Biochemist: What catches my eye on this target is an asparagine in the middle of an exposed strand, a polar side chain with greasy and charged neighbours. The target is a bacterial Zn-ribbon domain-containing OB-fold protein, and the binder is a 72-residue minibinder. Here are the two chains.

Target: MAWTKPIPVVEKVMKPFWEGLKNHRFLLMKCNECGAWYWPATYCRNHRNKPFFGSLSWTDASGQGKIISFNVTRVAMRPAFKDETPYVYALIQLSEGPIISSNIINCPAESVHIDMPVRVVYRDVAEINLTIPYFEPL

Starting binder: MDLEEFLKEAEIEKIEFEGDFIIFRDKDGKRYILVMIDAEESEPRFRIGGKEYEIDSKRENGKIKIDAEEIN

A model of the two together, with the target as the first chain:
């Protein structure tokens, strides 16, 4: 029951992302002018000559992507993770473009590969009042 | 192959560390981002220049030993 892993630091700019996760919504920032996606940004990079015209909104995204890099931990150093090996931590290129990192779950570690399609899975952790976004095979 | 051989084969000129990530930069400035996890044994996998690599990382006698292998 107890959460013994590091508690995510929720920065102010990222509060809408984390609040979205509690409602099982996967939000990314999208430029209101050109539709470019970010996670996060303060302004759209396509409008750097007019920084206030490239406003961004937190927008429902697919929660899907592909693995572009990953690590399989076979022997953990942290006690909180020693009973969870082997586990996979990956860089996921979201379909919308941004990169997020998280664990790949609900599959054998040996089945994970580069370009593997994945989707978000929401893990509600009432103890810390947060929902953790993991990813699983699509 | 050992780390030195890997860096030469992949044409990596620079290694940077940022938070939980290791960043390789090739001669053209292209970035390859890897997740570093605090582990005694782990197997990072990634693609550089169209080639897929697996790195075996182990902690031995207080030092980190790294062996890389091109796969496919």
């Amino acid at each position: 029951m107890a959460w013994t892993k590091p508690i995510p630091v929720v920065e102010k700019v990222m509060k809408p992302f984390w609040e979205g996760l509690k409602n099982h919504r996967f939000l990314l920032m999208k430029c209101n002018e050109c539709g470019a996606w970010y996670w996060p940004a303060t302004y759209c990079r396509n409008h750097r000559n007019k920084p206030f015209f490239g406003s961004l909104s937190w927008t429902d995204a697919s929660g899907q992507g592909k693995i572009i890099s990953f690590n399989v931990t076979r022997v953990a150093m942290r006690p909180a993770f020693k009973d969870e090996t082997p586990y996979v931590y990956a860089l996921i290129q979201l379909s919308e473009g941004p990169i997020i990192s998280s664990n790949i779950i609900n599959c054998p570690a040996e089945s994970v590969h580069i370009d593997m399609p994945v989707r978000v899975v929401y893990r509600d952790v009432a103890e810390i009042n947060l929902t953790i976004p993991y990813f699983e095979p699509l | 192959m050992d780390l030195e051989e890997f860096l030469k084969e992949a044409e990596i000129e620079k290694i940077e560390f940022e938070g939980d990530f290791i960043i390789f930069r090739d001669k053209d400035g292209k970035r390859y981002i890897l997740v570093m996890i605090d582990a005694e044994e782990s197997e990072p996998r990634f693609r550089i220049g169209g080639k897929e690599y697996e790195i075996d990382s182990k902690r031995e006698n207080g030092k980190i030993k790294i062996d890389a292998e091109e796969i496919n």

How does the binder meet that asparagine?

Structural biologist: It is the target's N71. The binder lays its fourth strand along the target strand holding N71, V72, R74 and V75, and the two backbones hydrogen-bond. The binder's S42 hydrogen-bonds to N71, and its E43 forms a salt bridge with the target's R74. Nearby, the binder's V35 and I33 rest on the target's L91. Both the structures and the verdicts on binding here are computed; nothing has been measured.

Biochemist: Take the double mutant D20N/P44S first. Position 20 is in a binder loop and 44 is in strand 4. What happens?

Structural biologist: It is predicted to improve binding by a large margin, so it becomes the baseline. In the starting design, P44 sits against the target's N71, while D20 has no steady partner. S44 hydrogen-bonds to N71 instead, and N20 only grazes the target's R78. A polar serine probably suits a polar asparagine better than proline does, but the two mutations came together, so neither can be given the credit.

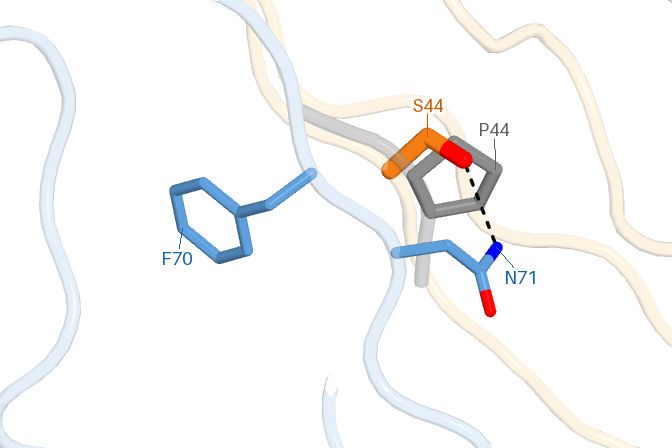
Close-up of P44S, with the old side chain in gray, the new one in orange and the target's F70 and N71 in blue. Only one of the repeated predictions is pictured each time, with dashes for its possible hydrogen bonds; only those that persist from model to model count as bonds in the text.

Biochemist: Next is E41D, a shorter acid in the binder's strand 4.

Structural biologist: Predicted binding is about the same, and the baseline stays. E41 pairs through its backbone with the target's R74 and V75, and its side chain lies on V75. D41 keeps all of that. The mutation leaves the charge alone and removes only one carbon, which likely explains why so little changes.

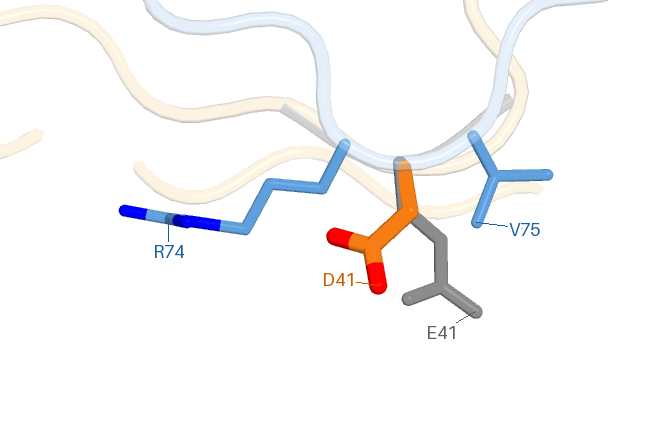
Close-up of E41D beside the target's R74 and V75.

Biochemist: And D38S/E43D? D38 is in the loop before strand 4, and E43 is within the strand.

Structural biologist: The pair is predicted to leave binding essentially unchanged, so it isn't carried forward. D38 forms a salt bridge with the target's R78, and S38 loses it while keeping the backbone bond to M77. D43 holds the salt bridge to the target's R74 and the backbone bonds to N71 and V72, but gives up side-chain contact with V72. Perhaps the bridge to R78 is worth little, though a double mutant can't settle that.

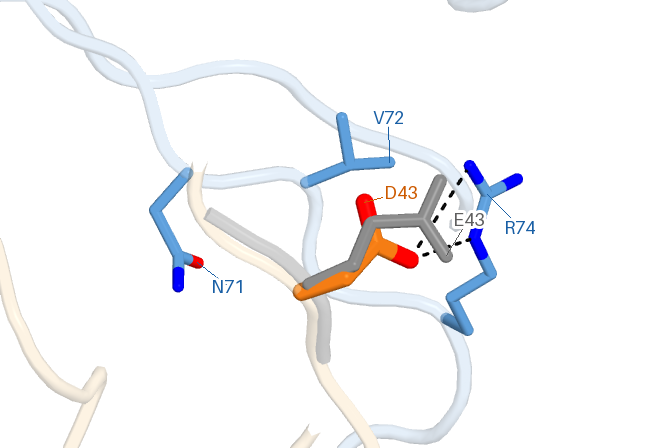
Close-up of E43D beside the target's N71, V72 and R74.

Biochemist: Now I37P, which puts a rigid proline in the loop leading to strand 4.

Structural biologist: This mutant is predicted to improve binding, and it becomes the baseline. I37 had only a faint contact with the target's M77, whereas P37 rests against N71 and Y89. Around it, the binder's N20 now touches Y89, and V35 gains a backbone hydrogen bond to S69, a bond that I33 gives up. Proline's stiffness may help hold the loop in place, but that is an inference.

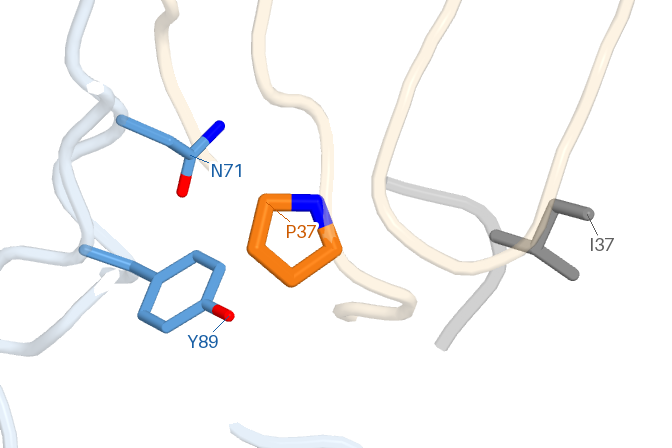
Close-up of I37P, with the old binder laid onto the new pose, beside the target's N71 and Y89.

Biochemist: What about F46H/R47L, neighbours in strand 4?

Structural biologist: It is predicted to impair binding severely, so the baseline stands. R47 forms a salt bridge with the target's D115 and lies on I114, and L47 has no steady contact with the target at all. F46 only brushes I68, S69 and I114, while H46 settles on S69. Leucine has no charge to offer D115, which is a likely part of the loss, but the histidine's share can't be separated out.

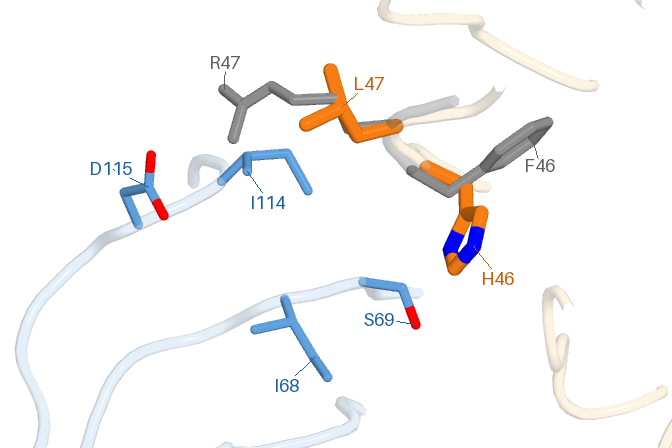
Close-up of F46H and R47L beside the target's I68, S69, I114 and D115.

Biochemist: E40D is another one-carbon trim, at the start of strand 4.

Structural biologist: It is predicted to bind about as well as the baseline, which stays. E40 pairs through its backbone with the target's V75 and reaches over V75 and M77. D40 keeps the pairing and the V75 contact but no longer reaches M77, and the binder's R59 lets go of M77 too. The shorter side chain probably accounts for D40's lost reach, and the model seems to tolerate it.

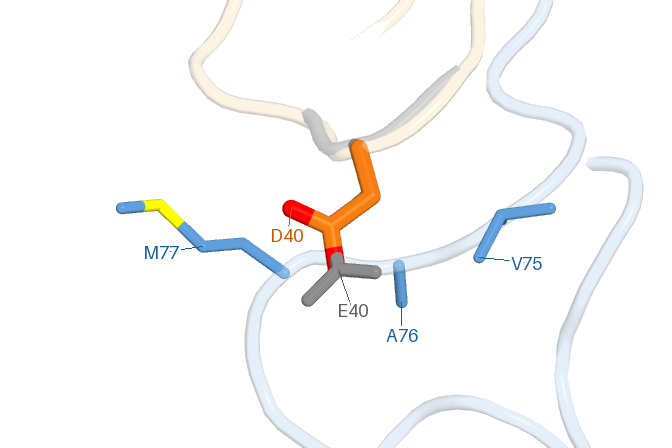
Close-up of E40D beside the target's V75, A76 and M77.

Biochemist: Then A39Y/R47K. A39 is in the loop just before strand 4, and R47 is further along the strand.

Structural biologist: Binding is predicted to be impaired badly, and the mutant is dropped. K47 keeps both the salt bridge to the target's D115 and the contact with I114. A39 sits snugly on T73, but Y39 makes only glancing contact with T73, V75, A76 and M77. The binder's V35 also loses its contacts with S69. Since the lysine's contacts survive, the bulky tyrosine is the likelier culprit, though the pairing leaves some doubt.

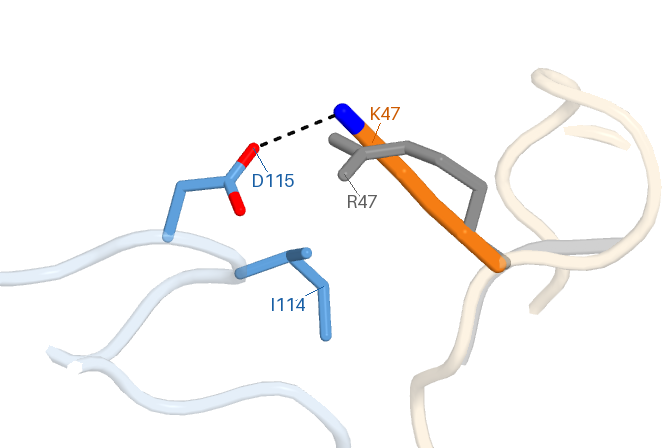
Close-up of R47K beside the target's I114 and D115.

Biochemist: E43Y replaces an acid in strand 4 with an aromatic, opposite an arginine.

Structural biologist: There is no real change in predicted binding, so E43 remains in the baseline. It bonds through its backbone to the target's N71 and V72, touches V72 and forms the salt bridge with R74. Y43 keeps the backbone bonds and lies on V72 and R74 without the salt bridge. An aromatic ring can rest against an arginine, which may make up for the missing charge.

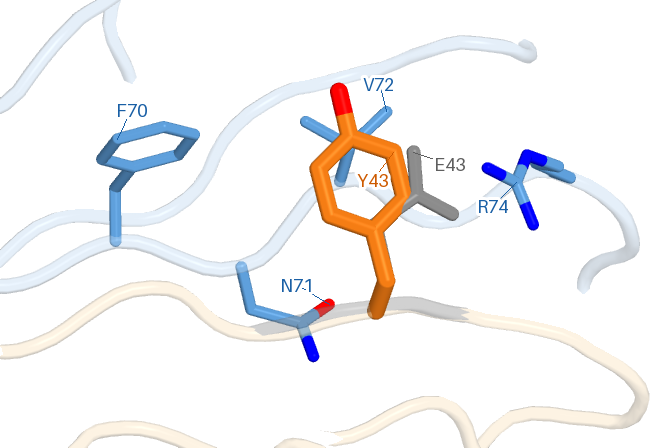
Close-up of E43Y beside the target's F70, N71, V72 and R74.

Biochemist: L34I only moves a methyl group, in the binder's strand 3. Does the model notice?

Structural biologist: It does: the mutant is predicted to improve binding and becomes the baseline. The contacts don't explain why. L34 lightly touches the target's S69 and L91, and I34 touches only S69, just as lightly. Isoleucine branches close to the backbone and generally favours strands, so a better-behaved strand 3 is one possible reason.

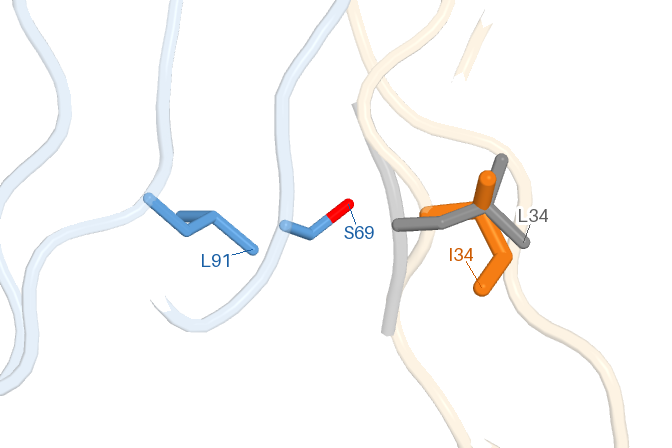
Close-up of L34I beside the target's S69 and L91.

Biochemist: Back to position 41 with E41Y, a much larger change than the aspartate.

Structural biologist: Predicted binding again holds level, and the baseline is kept. E41 and Y41 make the same contacts: backbone bonds to the target's R74 and V75, with the side chain lying on both. Next door, the binder's E43 shifts its side-chain contact from V72 to R74. The backbone pairing probably matters more here than the side chain.

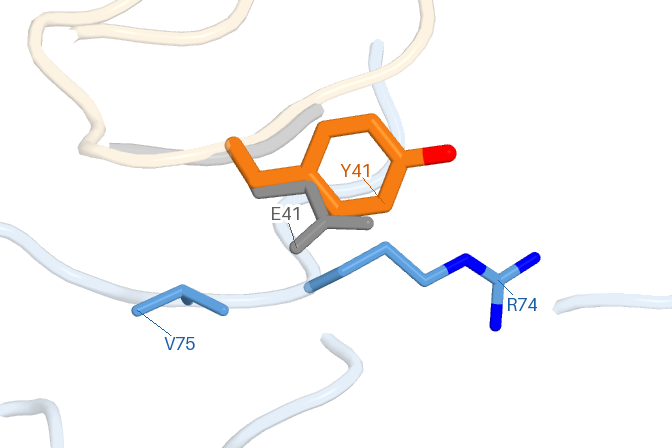
Close-up of E41Y beside the target's R74 and V75.

Biochemist: E52F puts a large hydrophobic ring in strand 5, at the edge of the interface.

Structural biologist: The prediction is a draw, so E52 stays in the baseline. E52 lies on the target's I114, and so does F52. Meanwhile, the binder's R47 loses its own contact with I114. The ring may simply take over space that R47 was using, leaving no net gain.

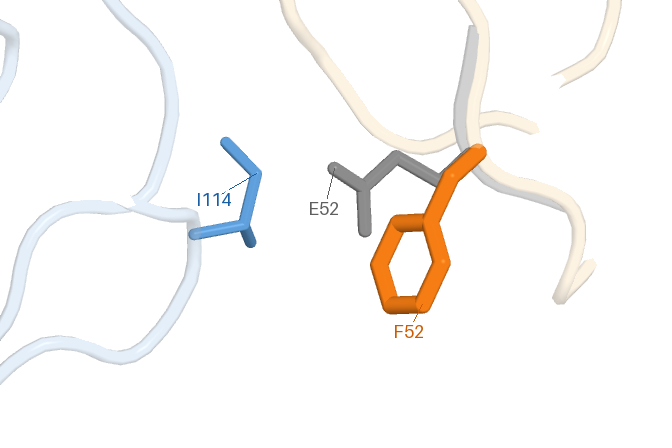
Close-up of E52F beside the target's I114.

Biochemist: And E41V, a small, branched hydrophobic at position 41?

Structural biologist: It is predicted to bind about equally well, and the baseline doesn't move. V41 keeps the backbone bonds to the target's R74 and V75 and the side-chain contact with both. An acid, an aromatic and now an aliphatic side chain have all been accepted here, which fits a position held mainly by its backbone.

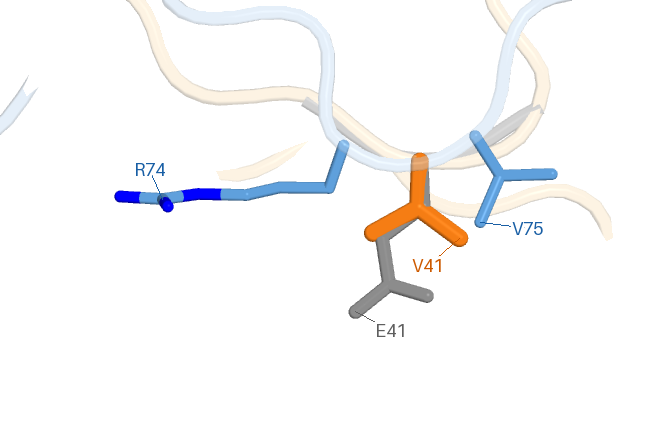
Close-up of E41V beside the target's R74 and V75.

Biochemist: S42Y goes right at the asparagine we began with. S42 is in the middle of strand 4.

Structural biologist: This one is predicted to impair binding drastically, so S42 stays. The serine hydrogen-bonds to the target's N71. Y42 loses that bond and only skims V72, T73 and R74. The disturbance spreads: the binder's F21 lets go of L91 and S101, and N20 lets go of Y89. Tyrosine is probably too big for a spot that fits a small polar side chain.

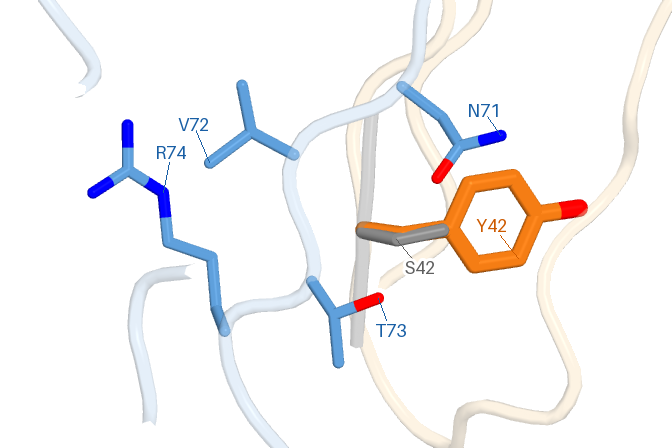
Close-up of S42Y beside the target's N71, V72, T73 and R74.

Biochemist: E52Y tries an aromatic at position 52 again, this time with a hydroxyl.

Structural biologist: Predicted binding is on a par with the baseline, which is retained. Like the glutamate, Y52 lies on the target's I114, and R47 once more loses its contact there. The added hydroxyl finds no new partner, so the exchange looks even.

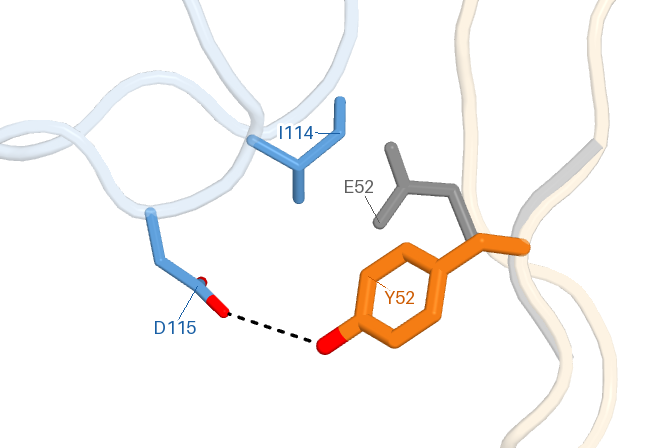
Close-up of E52Y beside the target's I114 and D115.

Biochemist: V35S swaps a hydrophobic for a small polar residue in strand 3.

Structural biologist: It is predicted to impair binding heavily, and V35 is kept. The valine touches the target's S69, F70, N71, Y89, A90 and L91, and its backbone bonds to S69. S35 drops the backbone bond and keeps only faint contact with F70, N71 and Y89. The S42 bond to N71 goes as well. Serine likely offers too little hydrophobic surface for this patch.

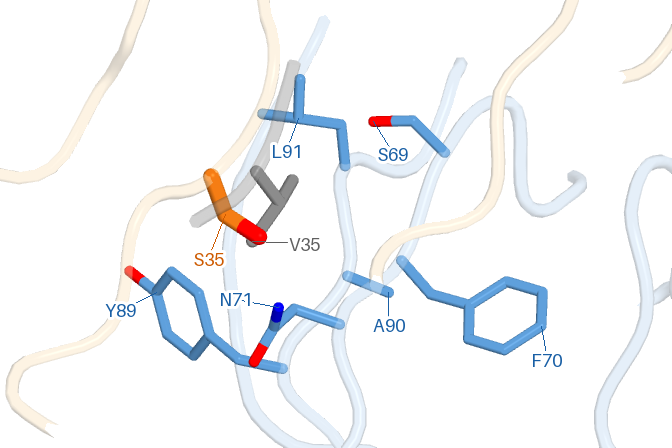
Close-up of V35S beside the target's S69, F70, N71, Y89, A90 and L91.

Biochemist: E43D came up earlier alongside D38S. What does it do alone?

Structural biologist: On its own it is also predicted to make next to no difference, and the baseline holds. D43 keeps the salt bridge to the target's R74 and the backbone bonds to N71 and V72, losing only the side-chain contact with V72. The acid's charge survives the trim, which is probably why it is tolerated.

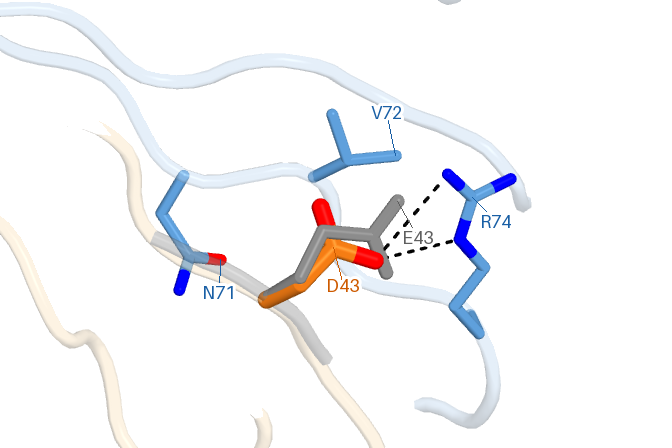
Close-up of E43D, as a single mutation, beside the target's N71, V72 and R74.

Biochemist: A39W also tests a position alone, with the largest side chain of all.

Structural biologist: It is predicted to impair binding, clearly though not drastically, so A39 stays. The alanine rests on the target's T73, while W39 barely meets M77. The binder's E40 loses its backbone pairing with V75, and R59 loses M77. The bulk of tryptophan probably pushes the start of strand 4 out of place, and tyrosine's poor showing here fits the same idea.

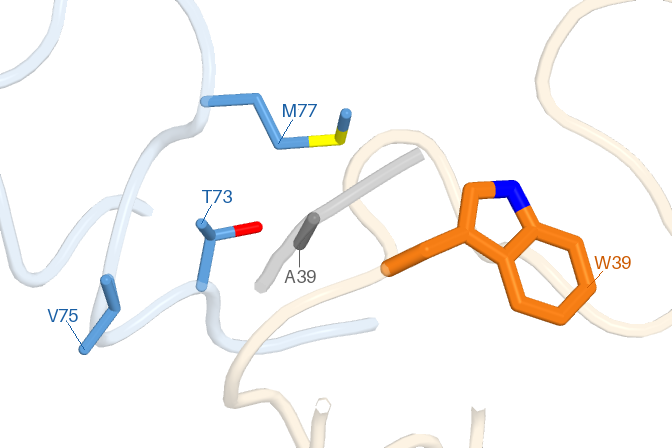
Close-up of A39W beside the target's T73, V75 and M77.

Biochemist: E52M offers position 52 a flexible hydrophobic instead of a ring.

Structural biologist: Predicted binding stays where it was, and so does the baseline. M52 lies on the target's I114, as E52 does, and R47 loses its contact there yet again. Whatever hydrophobic contact is gained is probably offset by what R47 gives up.

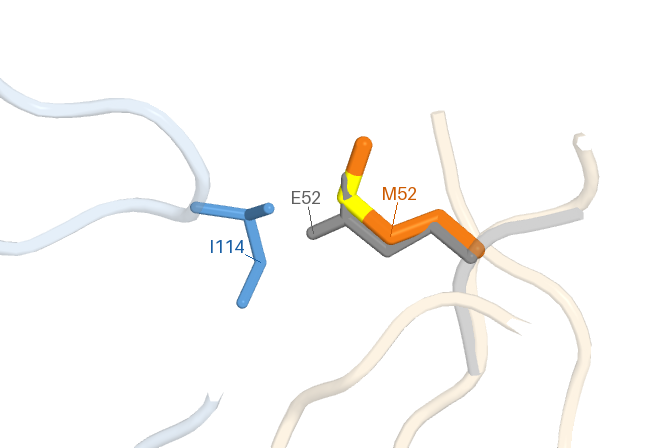
Close-up of E52M beside the target's I114.

Biochemist: And I15V/I33V, which trims one carbon in strand 1 and one in strand 3?

Structural biologist: The double mutant is predicted to match the baseline, without surpassing it. Position 15 has no steady contact with the target before or after. I33 lies on the target's L91, and V33 does the same. Valine is only slightly smaller and just as hydrophobic, which likely explains the tie.

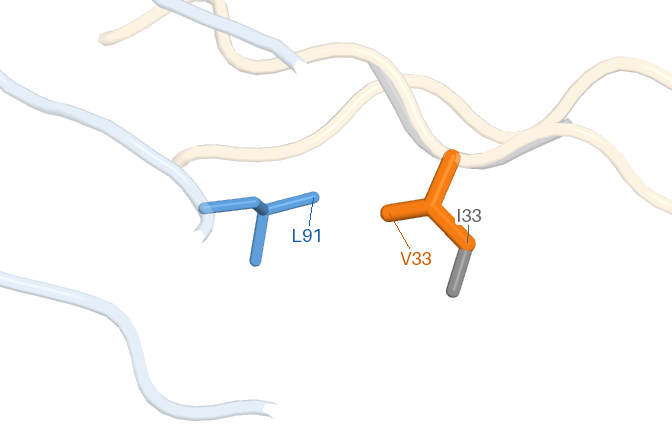
Close-up of I33V beside the target's L91.

Biochemist: So which design comes out on top?

Structural biologist: The baseline carrying D20N, P44S, I37P and L34I, which is predicted to bind far better than the starting design.

Final binder: MDLEEFLKEAEIEKIEFEGNFIIFRDKDGKRYIIVMPDAEESESRFRIGGKEYEIDSKRENGKIKIDAEEIN

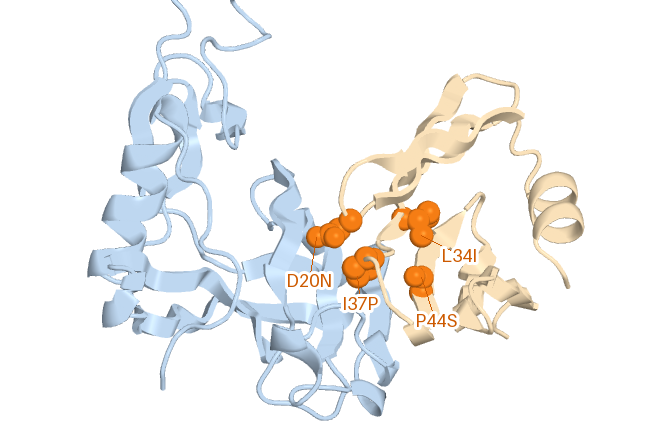
The whole final complex, with the target in pale blue, the binder in pale orange and the side chains that differ from the start as orange spheres.

Biochemist: What, then, does this target want from a binder?

Structural biologist: Above all, the predictions favour a strand laid along the target's F70 to V75, with binder positions 40, 41, 43 and 45 pairing through their backbones. Around N71 they favour small polar side chains: serine at 42, where tyrosine fares very badly, and perhaps serine at 44, though that arrived together with D20N. Position 35 needs a hydrophobic such as valine to cover the patch from S69 to L91, and serine is a poor substitute. Position 33 accepts isoleucine or, it seems, valine against L91.

Biochemist: And the loop before the strand?

Structural biologist: Proline is favoured at 37 and a small residue at 39, where large aromatics are best avoided. Isoleucine is preferred over leucine at 34, for reasons the contacts don't show. At 47, a positive charge facing D115 looks sensible, but both mutants there carried a second mutation, so that advice stays tentative. Positions 41, 43 and 52 tolerate very different side chains, and 40 tolerates a shorter acid, so changes there are predicted to gain little.